Substitutions in a nanobody against proteasome assembly chaperone 3

Target, proteasome assembly chaperone 3 from Percomorphaceae: MREVEDATCKMSSLDTVIKSRQKENEINGILTQVVCTEFSNYIFVVLTQYGKIGSLISITPDSRSTDISTPTFSTKVLLGKDEPLTHVCAKNLATFVSQEASNRPVLLGLALKDSSIDAIKQMKELIRSCQVW

Starting nanobody: QVQLVESGGGLVQAGGSLRLSCAASGYLSGYDIAGWFRQAPGKEREGVAAMLLRIGIPLYADSVKGRFTISRDKGKNTVYLQMDSLKPEDTATYYCAAFKFSPDGYDEYHWGQGTQVTVSS

A model of the two together, with the target as the first chain:
């Protein structure tokens, strides 16, 4: 696992300063980079195996329900092709982020070479290592 | 609450350029993302360019990267799409969109009516 210095890791979120963290790792032989940036009203996550963003997806909780035993999320593709696999990957990668960030939506910039279940699990751990919420 | 009106579409020969404008009636600065989508006949709508309004970062779909440029004029409350080196496959109806994430769970999604771009060979 390779860590990149987090230029904002010492700054307090209480001052509404944007916090950002970045890390990278090889997942199944593929260089995988994550950037997490906190805004007051959403979390921006970049996860890429190409060094760029191919798709931009919003993941929003359907938390209008007051009794949520099985919370649901809606996804919308804002950039790139809208394919079923994109929605599945986005939900698997990002719903825990929204849940931990007080139900803030997640904006996910995504470019995957490997969308296998094992790779997704490792990618979630990499995202968690970049927690800014 | 915000109304979006696109202009600047038209017919252009391959290799040509067009500049689309999206005028917003209301505070665009209260929104999180402004973007451009397109839809060709028989195809699904796809996002081609987006701007994270809070930090001014532009993002592009691979199919248009290096040819299209999204920009913003804060003074005019307007978002632009400069389209260079146009190809016949860029022919589509182009839509401006603005998105706002609400902590109350009522995300706002606003769309323009669209402007036609036709690229002839």
């Amino acid at each position: 696992m390779r860590e990149v210095e987090d230029a904002t890791c010492k700054m307090s979120s209480l001052d509404t300063v944007i916090k950002s963290r970045q890390k990278e790792n090889e997942i199944n032989g593929i260089l995988t980079q994550v950037v997490c940036t906190e805004f007051s009203n959403y979390i921006f996550v970049v996860l890429t195996q190409y060094g760029k963003i191919g798709s931009l997806i919003s993941i929003t909780p359907d938390s209008r329900s007051t009794d949520i035993s099985t919370p649901t999320f809606s996804t919308k593709v804002l950039l790139g092709k809208d394919e079923p696999l994109t929605h599945v990957c986005a939900k698997n990668l990002a719903t825990f982020v929204s849940q931990e960030a007080s139900n803030r939506p997640v904006l996910l910039g995504l470019a995957l070479k490997d969308s296998s279940i094992d790779a997704i699990k490792q990618m979630k751990e990499l995202i968690r290592s970049c927690q800014v919420w | 609450q915000v109304q979006l009106v696109e202009s600047g579409g038209g017919l252009v020969q391959a290799g040509g350029s067009l500049r689309l404008s999206c005028a917003a009636s209301g505070y665009l600065s209260g929104y999180d993302i402004a973007g451009w989508f397109r839809q060709a006949p028989g195809k699904e709508r796809e996002g081609v360019a987006a701007m994270l309004l809070r930090i001014g970062i532009p993002l592009y779909a691979d199919s248009v990267k290096g040819r299209f440029t999204i920009s913003r004029d804060k003074g005019k409350n307007t978002v632009y799409l400069q389209m260079d080196s146009l190809k016949p496959e860029d022919t589509a109806t182009y839509y401006c969109a603005a998105f706002k994430f609400s902590p109350d769970g009522y995300d706002e999604y606003h769309w323009g009516q669209g402007t036609q771009v036709t690229v002839s060979s």

The site centres on target strands bearing Phe39, Tyr42, Phe44, Leu56, Lys76, Leu78 and Leu107, bordered by loops and a helix. Numbering is sequential along each chain, not by an antibody scheme. All structures and outcomes here are computed predictions, not measurements. Every substitution is in the binder, and each variant is compared with its parent, the best design so far.

1. Problem: CDR3 Phe101 rests against the target's Tyr42, Ser58 and Pro105, and its backbone hydrogen-bonds to Asn41. What verdict does p.Phe101Ala earn? Solution: Unfavourable; predicted binding falls steeply. No reliable binding arrangement emerges, probably because a methyl group cannot fill the space the ring leaves.

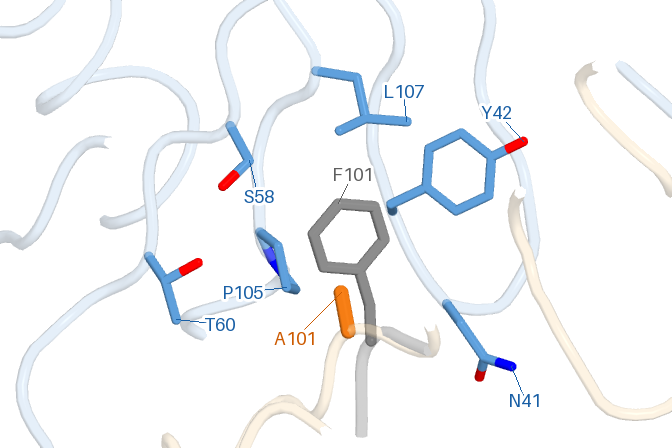
The p.Phe101Ala site near Tyr42, Ser58 and Pro105, with the old side chain gray, the new one orange and target residues blue. The close-ups each come from a single predicted structure, whose polar contacts are dashed; only those that persist from model to model count as bonds in the text.

2. Problem: CDR1 Ile33 touches the target's Leu107, CDR3 Asp107 hydrogen-bonds to its Thr60, and Phe101 lies against its Tyr42. Are p.Ile33Val, p.Phe101Ala and p.Asp107Ile together predicted to strengthen or weaken binding? Solution: To weaken it greatly, leaving the placement uncertain. Since p.Phe101Ala does this alone, we learn little about its companions.

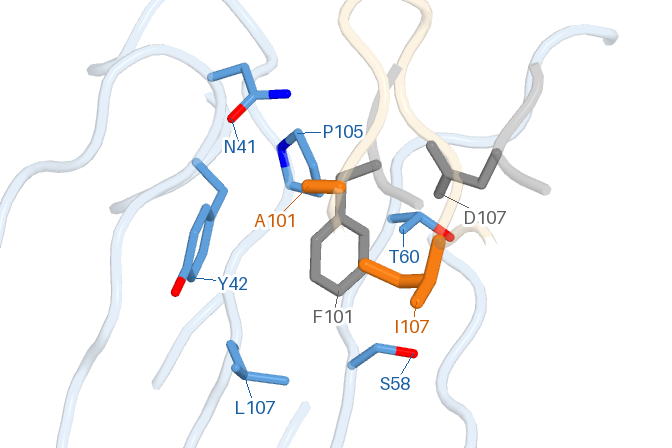
The p.Phe101Ala and p.Asp107Ile sites with target Tyr42, Thr60 and Pro105.

3. Problem: CDR2 Ile55 meets the target's Phe39, Phe101 meets its Tyr42, and CDR3 Gly105 has no steady partner. Is a variant with p.Ile55Phe, p.Phe101Glu and p.Gly105Ile better than the parent, worse or the same? Solution: Far worse in prediction, with no dependable complex. A carboxylate seems a poor substitute for the ring at 101, but any of the three could contribute.

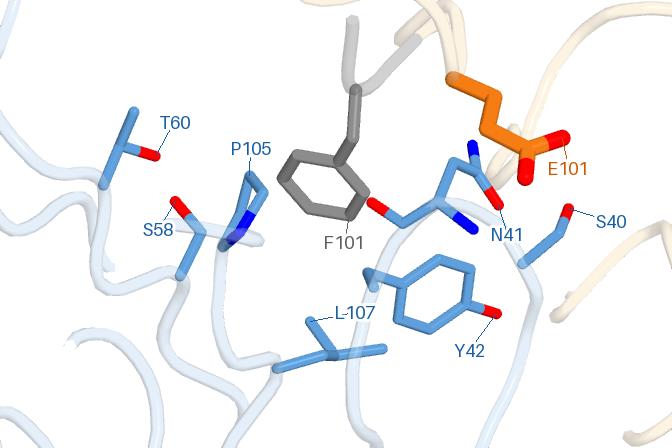
The p.Phe101Glu site laid onto the parent's pose, beside target Asn41, Tyr42 and Pro105.

4. Problem: Does p.Ile55Phe alone, at the contact with the target's Phe39, impair binding? Solution: Yes, predicted binding is severely impaired, and the nanobody has no clear placement. Both side chains are hydrophobic, so shape is the likely issue: a broad, rigid ring may not fit where branched isoleucine does.

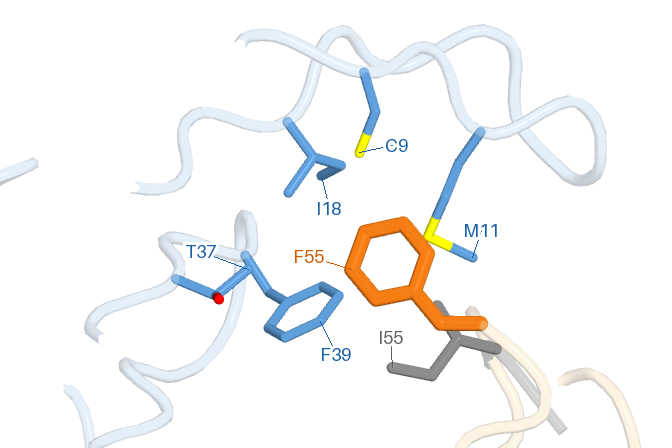
The p.Ile55Phe site near target Met11, Ile18 and Phe39.

5. Problem: CDR2 Leu59 sits against the target's Ile53 and Leu56, CDR3 Phe99 against its Leu78, and Phe101 against its Tyr42. What do p.Leu59Phe, p.Phe99Ser and p.Phe101Leu do to affinity? Solution: They lower predicted affinity sharply, and no trustworthy arrangement remains. Removing both of these CDR3 rings may strip away too much packing surface, though the effects cannot be separated.

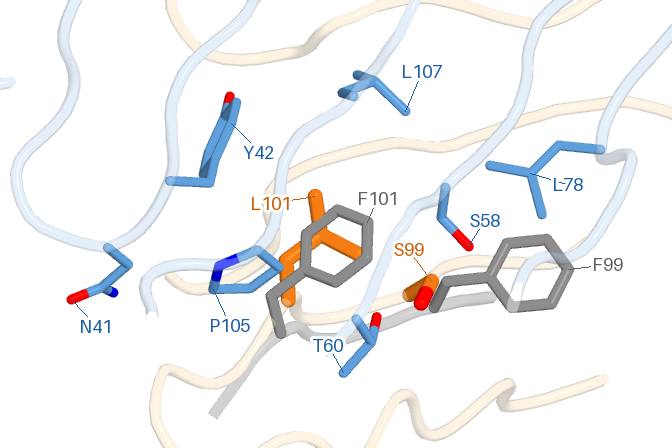
The p.Phe101Leu and p.Phe99Ser sites with target Tyr42, Leu78 and Pro105.

6. Problem: CDR1 Asp32 hydrogen-bonds to the target's Asn41 and touches Tyr42. CDR2 Arg54 contacts the target's Phe39 and hydrogen-bonds to Ser40, while Phe99 touches its Leu78. Where does a variant with p.Asp32Gly, p.Arg54Val and p.Phe99Arg rank? Solution: Far below the parent in predicted binding, without a settled position. Lost side-chain hydrogen bonds and a charge beside the target's leucine are both plausible causes.

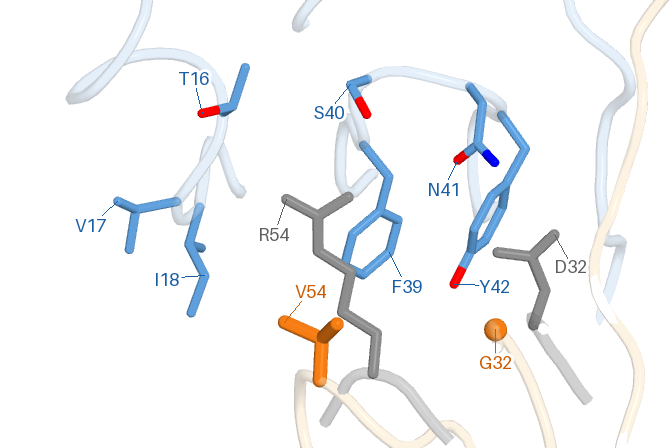
The p.Arg54Val and p.Asp32Gly sites near target Phe39, Ser40, Asn41 and Tyr42.

7. Problem: CDR3 Tyr106 lies against the target's Arg64 and hydrogen-bonds to it. What is the verdict on p.Tyr106Leu? Solution: Unfavourable; expected binding drops a long way, and the docking becomes unreliable. Leucine offers arginine neither a ring nor a hydroxyl, which may explain the loss, although tyrosine could also help shape the loop.

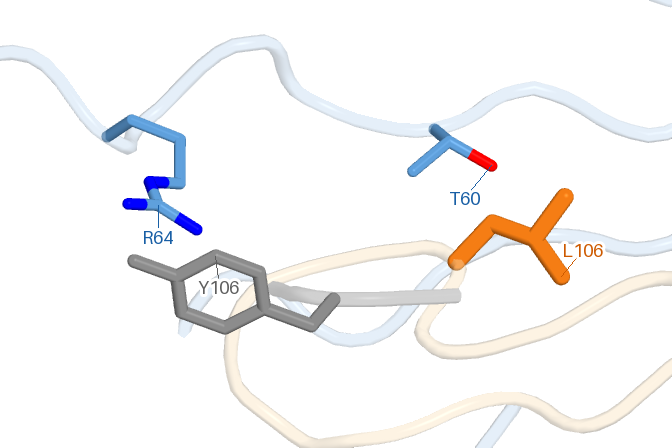
The p.Tyr106Leu site laid onto the parent's pose, with target Thr60 and Arg64.

8. Problem: Phe99 touches the target's Leu78. Is p.Phe99His predicted to strengthen or weaken binding? Solution: To strengthen it, and this variant becomes the parent. Histidine keeps the Leu78 contact. In the binder's framework, Arg45 gains a salt bridge to target Asp82 and Glu46 meets target Lys81, although Glu44 approaches the like-charged target Glu83. The smaller, more polar ring may let the nanobody settle differently; the local contact alone does not explain the gain.

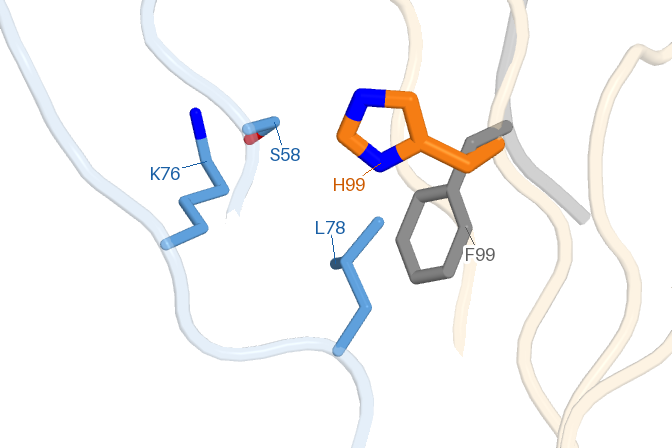
The p.Phe99His site with target Ser58, Lys76 and Leu78.

9. Problem: Asp32 engages the target's Asn41 and Tyr42, CDR2 Ala50 grazes its Leu56, Leu78 and Leu79, and CDR3 Tyr109 rests on its Lys76 and Leu78. Is a variant with p.Asp32Tyr, p.Ala50Trp and p.Tyr109Ile better, worse or the same? Solution: Much worse as modelled, with no convincing fit. Large rings replacing small residues may crowd the interface, but no substitution is isolated.

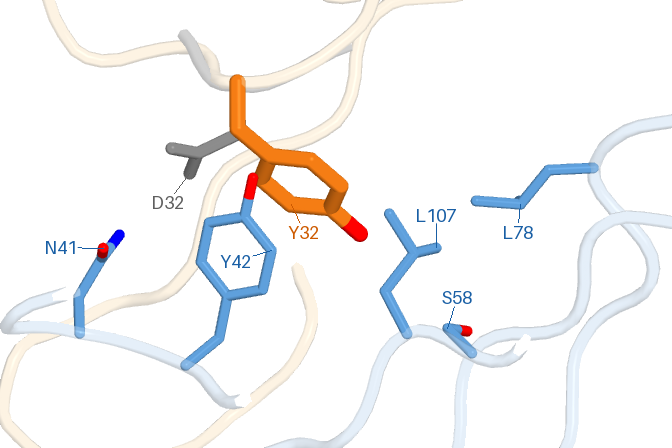
The p.Asp32Tyr site laid onto the parent's pose, near target Asn41 and Tyr42.

10. Problem: Ala50 lies at the edge of those target leucines. Gly105 brushes the target's Thr60, Pro61, Asn103 and Pro105, and Tyr106 now touches its Ser63. Do p.Ala50Lys, p.Gly105Ala and p.Tyr106Phe impair binding? Solution: Yes, predicted binding suffers badly. Lys50 presses against the leucines, Ala105 skims target Ser63, and Phe106 meets target Arg64. His99 gains contact with target Lys76, but framework Phe37 loses target Leu78 and the Arg45 salt bridge goes. Burying a charge among leucines is a likely cost, though not tested alone.

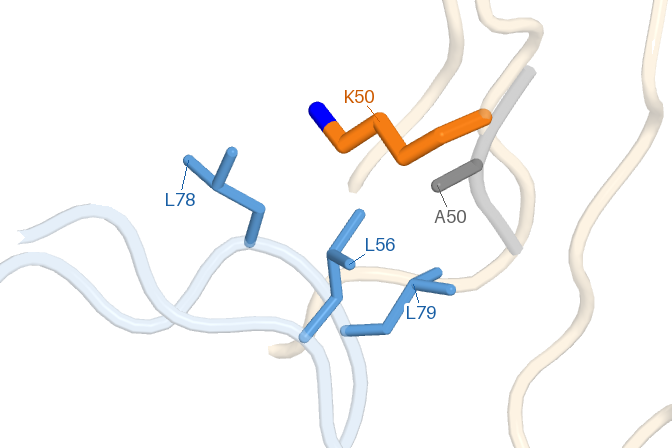
The p.Ala50Lys site with target Leu56, Leu78 and Leu79.

11. Problem: Leu59 nestles against the target's Ile53 and Leu56. What does p.Leu59Asp do to affinity? Solution: It lowers computed affinity greatly. Aspartate touches target Ile53 and Leu79 but loses Leu56, and the binder's Arg45 salt bridge disappears. These hydrophobic neighbours probably cannot compensate a carboxylate for the water it gives up.

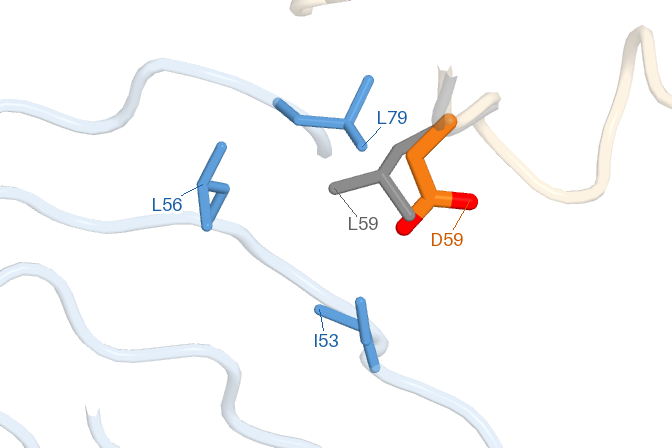
The p.Leu59Asp site with target Ile53, Leu56 and Leu79.

12. Problem: Ala50 just reaches the target's leucines, CDR2 Leu52 contacts its Phe44, and His99 contacts its Leu78. How does a variant with p.Ala50Met, p.Leu52Phe and p.His99Tyr rank? Solution: Far below the parent in prediction, with no credible placement. Every replacement is larger, so crowding is a reasonable guess, without a single culprit.

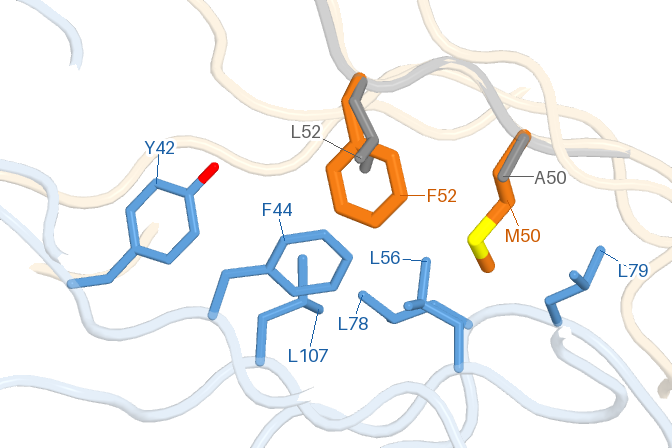
The p.Leu52Phe and p.Ala50Met sites laid onto the parent's pose, near target Phe44, Leu56 and Leu78.

13. Problem: In this parent, Arg54 only brushes the target's Thr16, Asn41 and Tyr42. Asp107 touches the target's Thr60 and forms a salt bridge with its Lys76, while Tyr109 lies on its Lys76 and Leu78. What verdict suits p.Arg54Glu, p.Asp107Ile and p.Tyr109Asp together? Solution: Favourable; predicted binding rises, and all three are carried into the new parent. Glu54 lies against target Phe39 and Ser40, hydrogen-bonding to the serine's backbone and side chain. Asp109 takes over the Lys76 salt bridge, while Ile107 makes only light contact. Leu52 gains target Leu107 and Phe101 gains target Thr60, though the Phe101 backbone bond and Arg45 salt bridge are lost. Better-placed acidic groups may explain the gain, but credit belongs to the set.

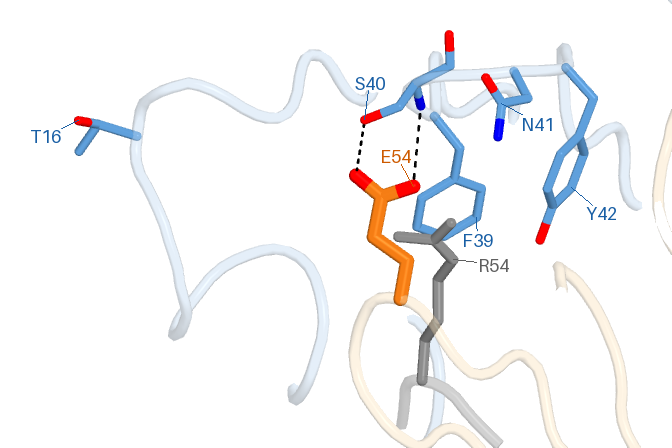
The p.Arg54Glu site with target Phe39, Ser40 and Asn41.

14. Problem: CDR2 Gly56 hydrogen-bonds through its backbone to the target's Lys10. Is p.Gly56Met predicted to strengthen or weaken binding? Solution: Neither; predicted binding stays about the same, and the parent is kept. The bond persists, presumably because it needs no particular side chain, and methionine adds no contact.

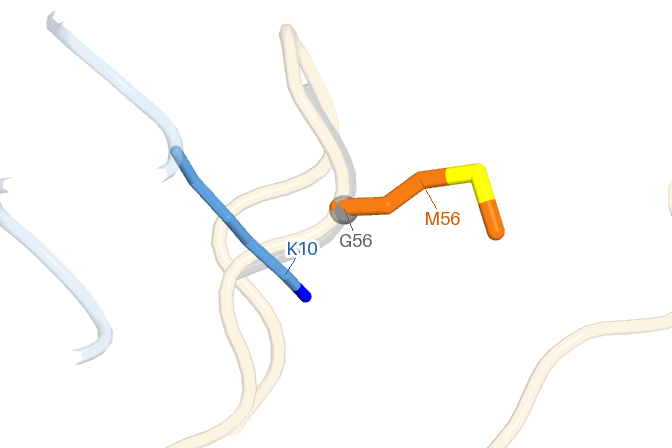
The p.Gly56Met site beside target Lys10.

15. Problem: CDR2 Ile57 touches the target's Met11, His99 its Leu78, and Phe101 its Tyr42, Ser58, Thr60 and Pro105. Is a variant with p.Ile57Phe, p.His99Phe and p.Phe101Ser better, worse or the same? Solution: Far worse in prediction, with no well-defined complex. Shrinking 101 is the leading suspect, given the alanine result, but the variant also undoes the earlier gain at 99.

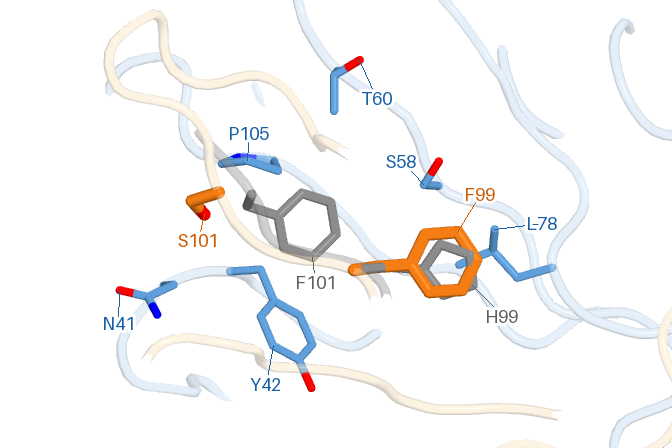
The p.Phe101Ser and p.His99Phe sites laid onto the parent's pose, with target Tyr42, Leu78 and Pro105.

16. Problem: Leu59 still contacts the target's Ile53 and Leu56. Does p.Leu59Phe alone impair binding? Solution: No; predicted binding is about unchanged, and the parent stays. The ring keeps both partners and reaches target Ala7 and Phe44. Leu52 gains target Phe39 and the Ile55 backbone bonds to target Lys10, while Glu54 loses its packing against target Ser40. Set beside the aspartate result, this suggests that hydrophobicity matters more than exact size here.

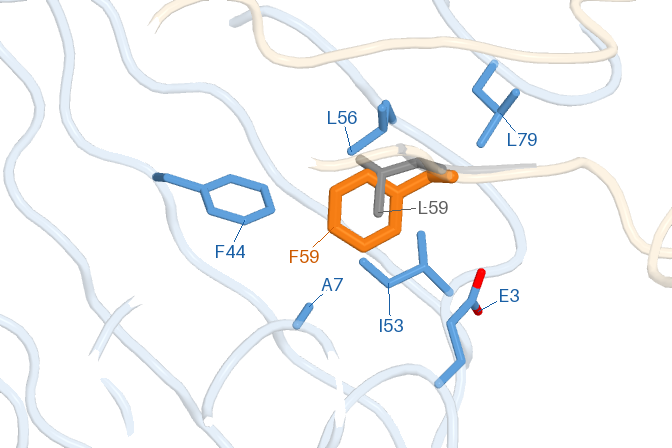
The p.Leu59Phe site with target Ala7, Phe44, Ile53 and Leu56.

17. Problem: Ile33 rests against the target's Leu107. What does p.Ile33Val alone do to affinity? Solution: Nothing meaningful; predicted affinity holds steady, and the parent is retained. The shorter valine hardly reaches Leu107. The binder's Leu52 also loses that leucine, and its Ile107 replaces Phe101 against target Thr60. Slightly looser packing appears tolerable here.

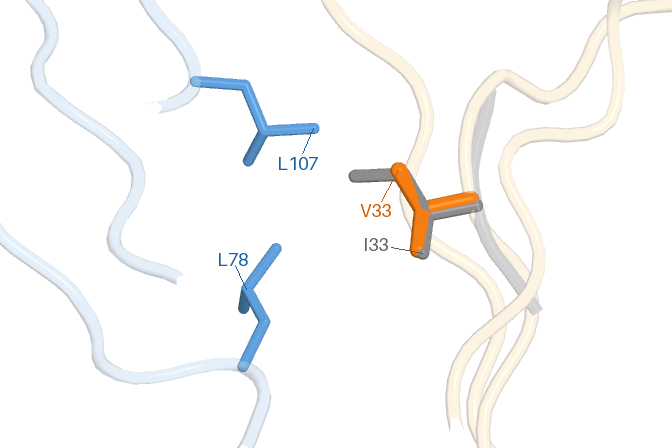
The p.Ile33Val site with target Leu78 and Leu107.

The best design is variant 13, carrying p.Arg54Glu, p.Phe99His, p.Asp107Ile and p.Tyr109Asp. It ranks far above the start in predicted binding, with a confidently modelled interface.

Final nanobody: QVQLVESGGGLVQAGGSLRLSCAASGYLSGYDIAGWFRQAPGKEREGVAAMLLEIGIPLYADSVKGRFTISRDKGKNTVYLQMDSLKPEDTATYYCAAHKFSPDGYIEDHWGQGTQVTVSS

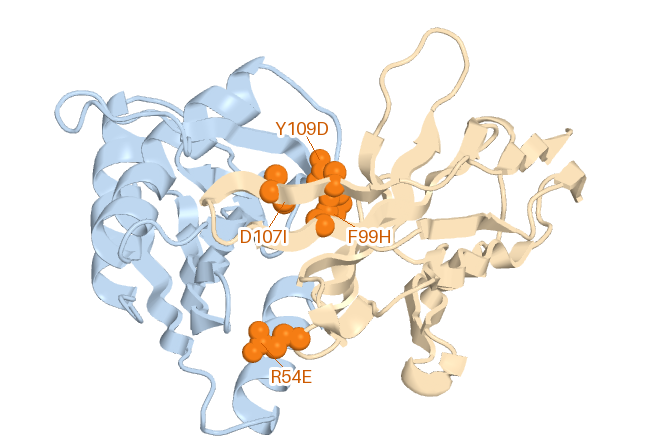
The whole final complex, with the target pale blue, the binder pale orange and side chains that differ from the start as orange spheres.

What does this target want from a binder? The predictions favour hydrophobic contacts of the right shape: Phe101 against the target's Tyr42 and Pro105, Ile55 against its Met11, Leu14 and Phe39, and leucine or phenylalanine at 59 against its Ile53 and Leu56. Histidine is preferred to phenylalanine at 99, beside target Leu78. Valine at 33 and methionine at 56 are tolerated without gain.

Around these contacts, the predictions favour acidic groups with defined partners: Glu54 at the target's Ser40 and Asp109 at its Lys76, tested only together and with Ile107. The final model also retains the binder's Asp32 at target Asn41 and Leu52 at target Phe44, and pairs framework Asp62 and Lys65 with target Lys52 and Glu3.

Single substitutions argue against alanine at 101, phenylalanine at 55, aspartate at 59 and, in the starting design, leucine at 106. Enlarging Ala50 also looks unfavourable, though that evidence comes only from combined substitutions.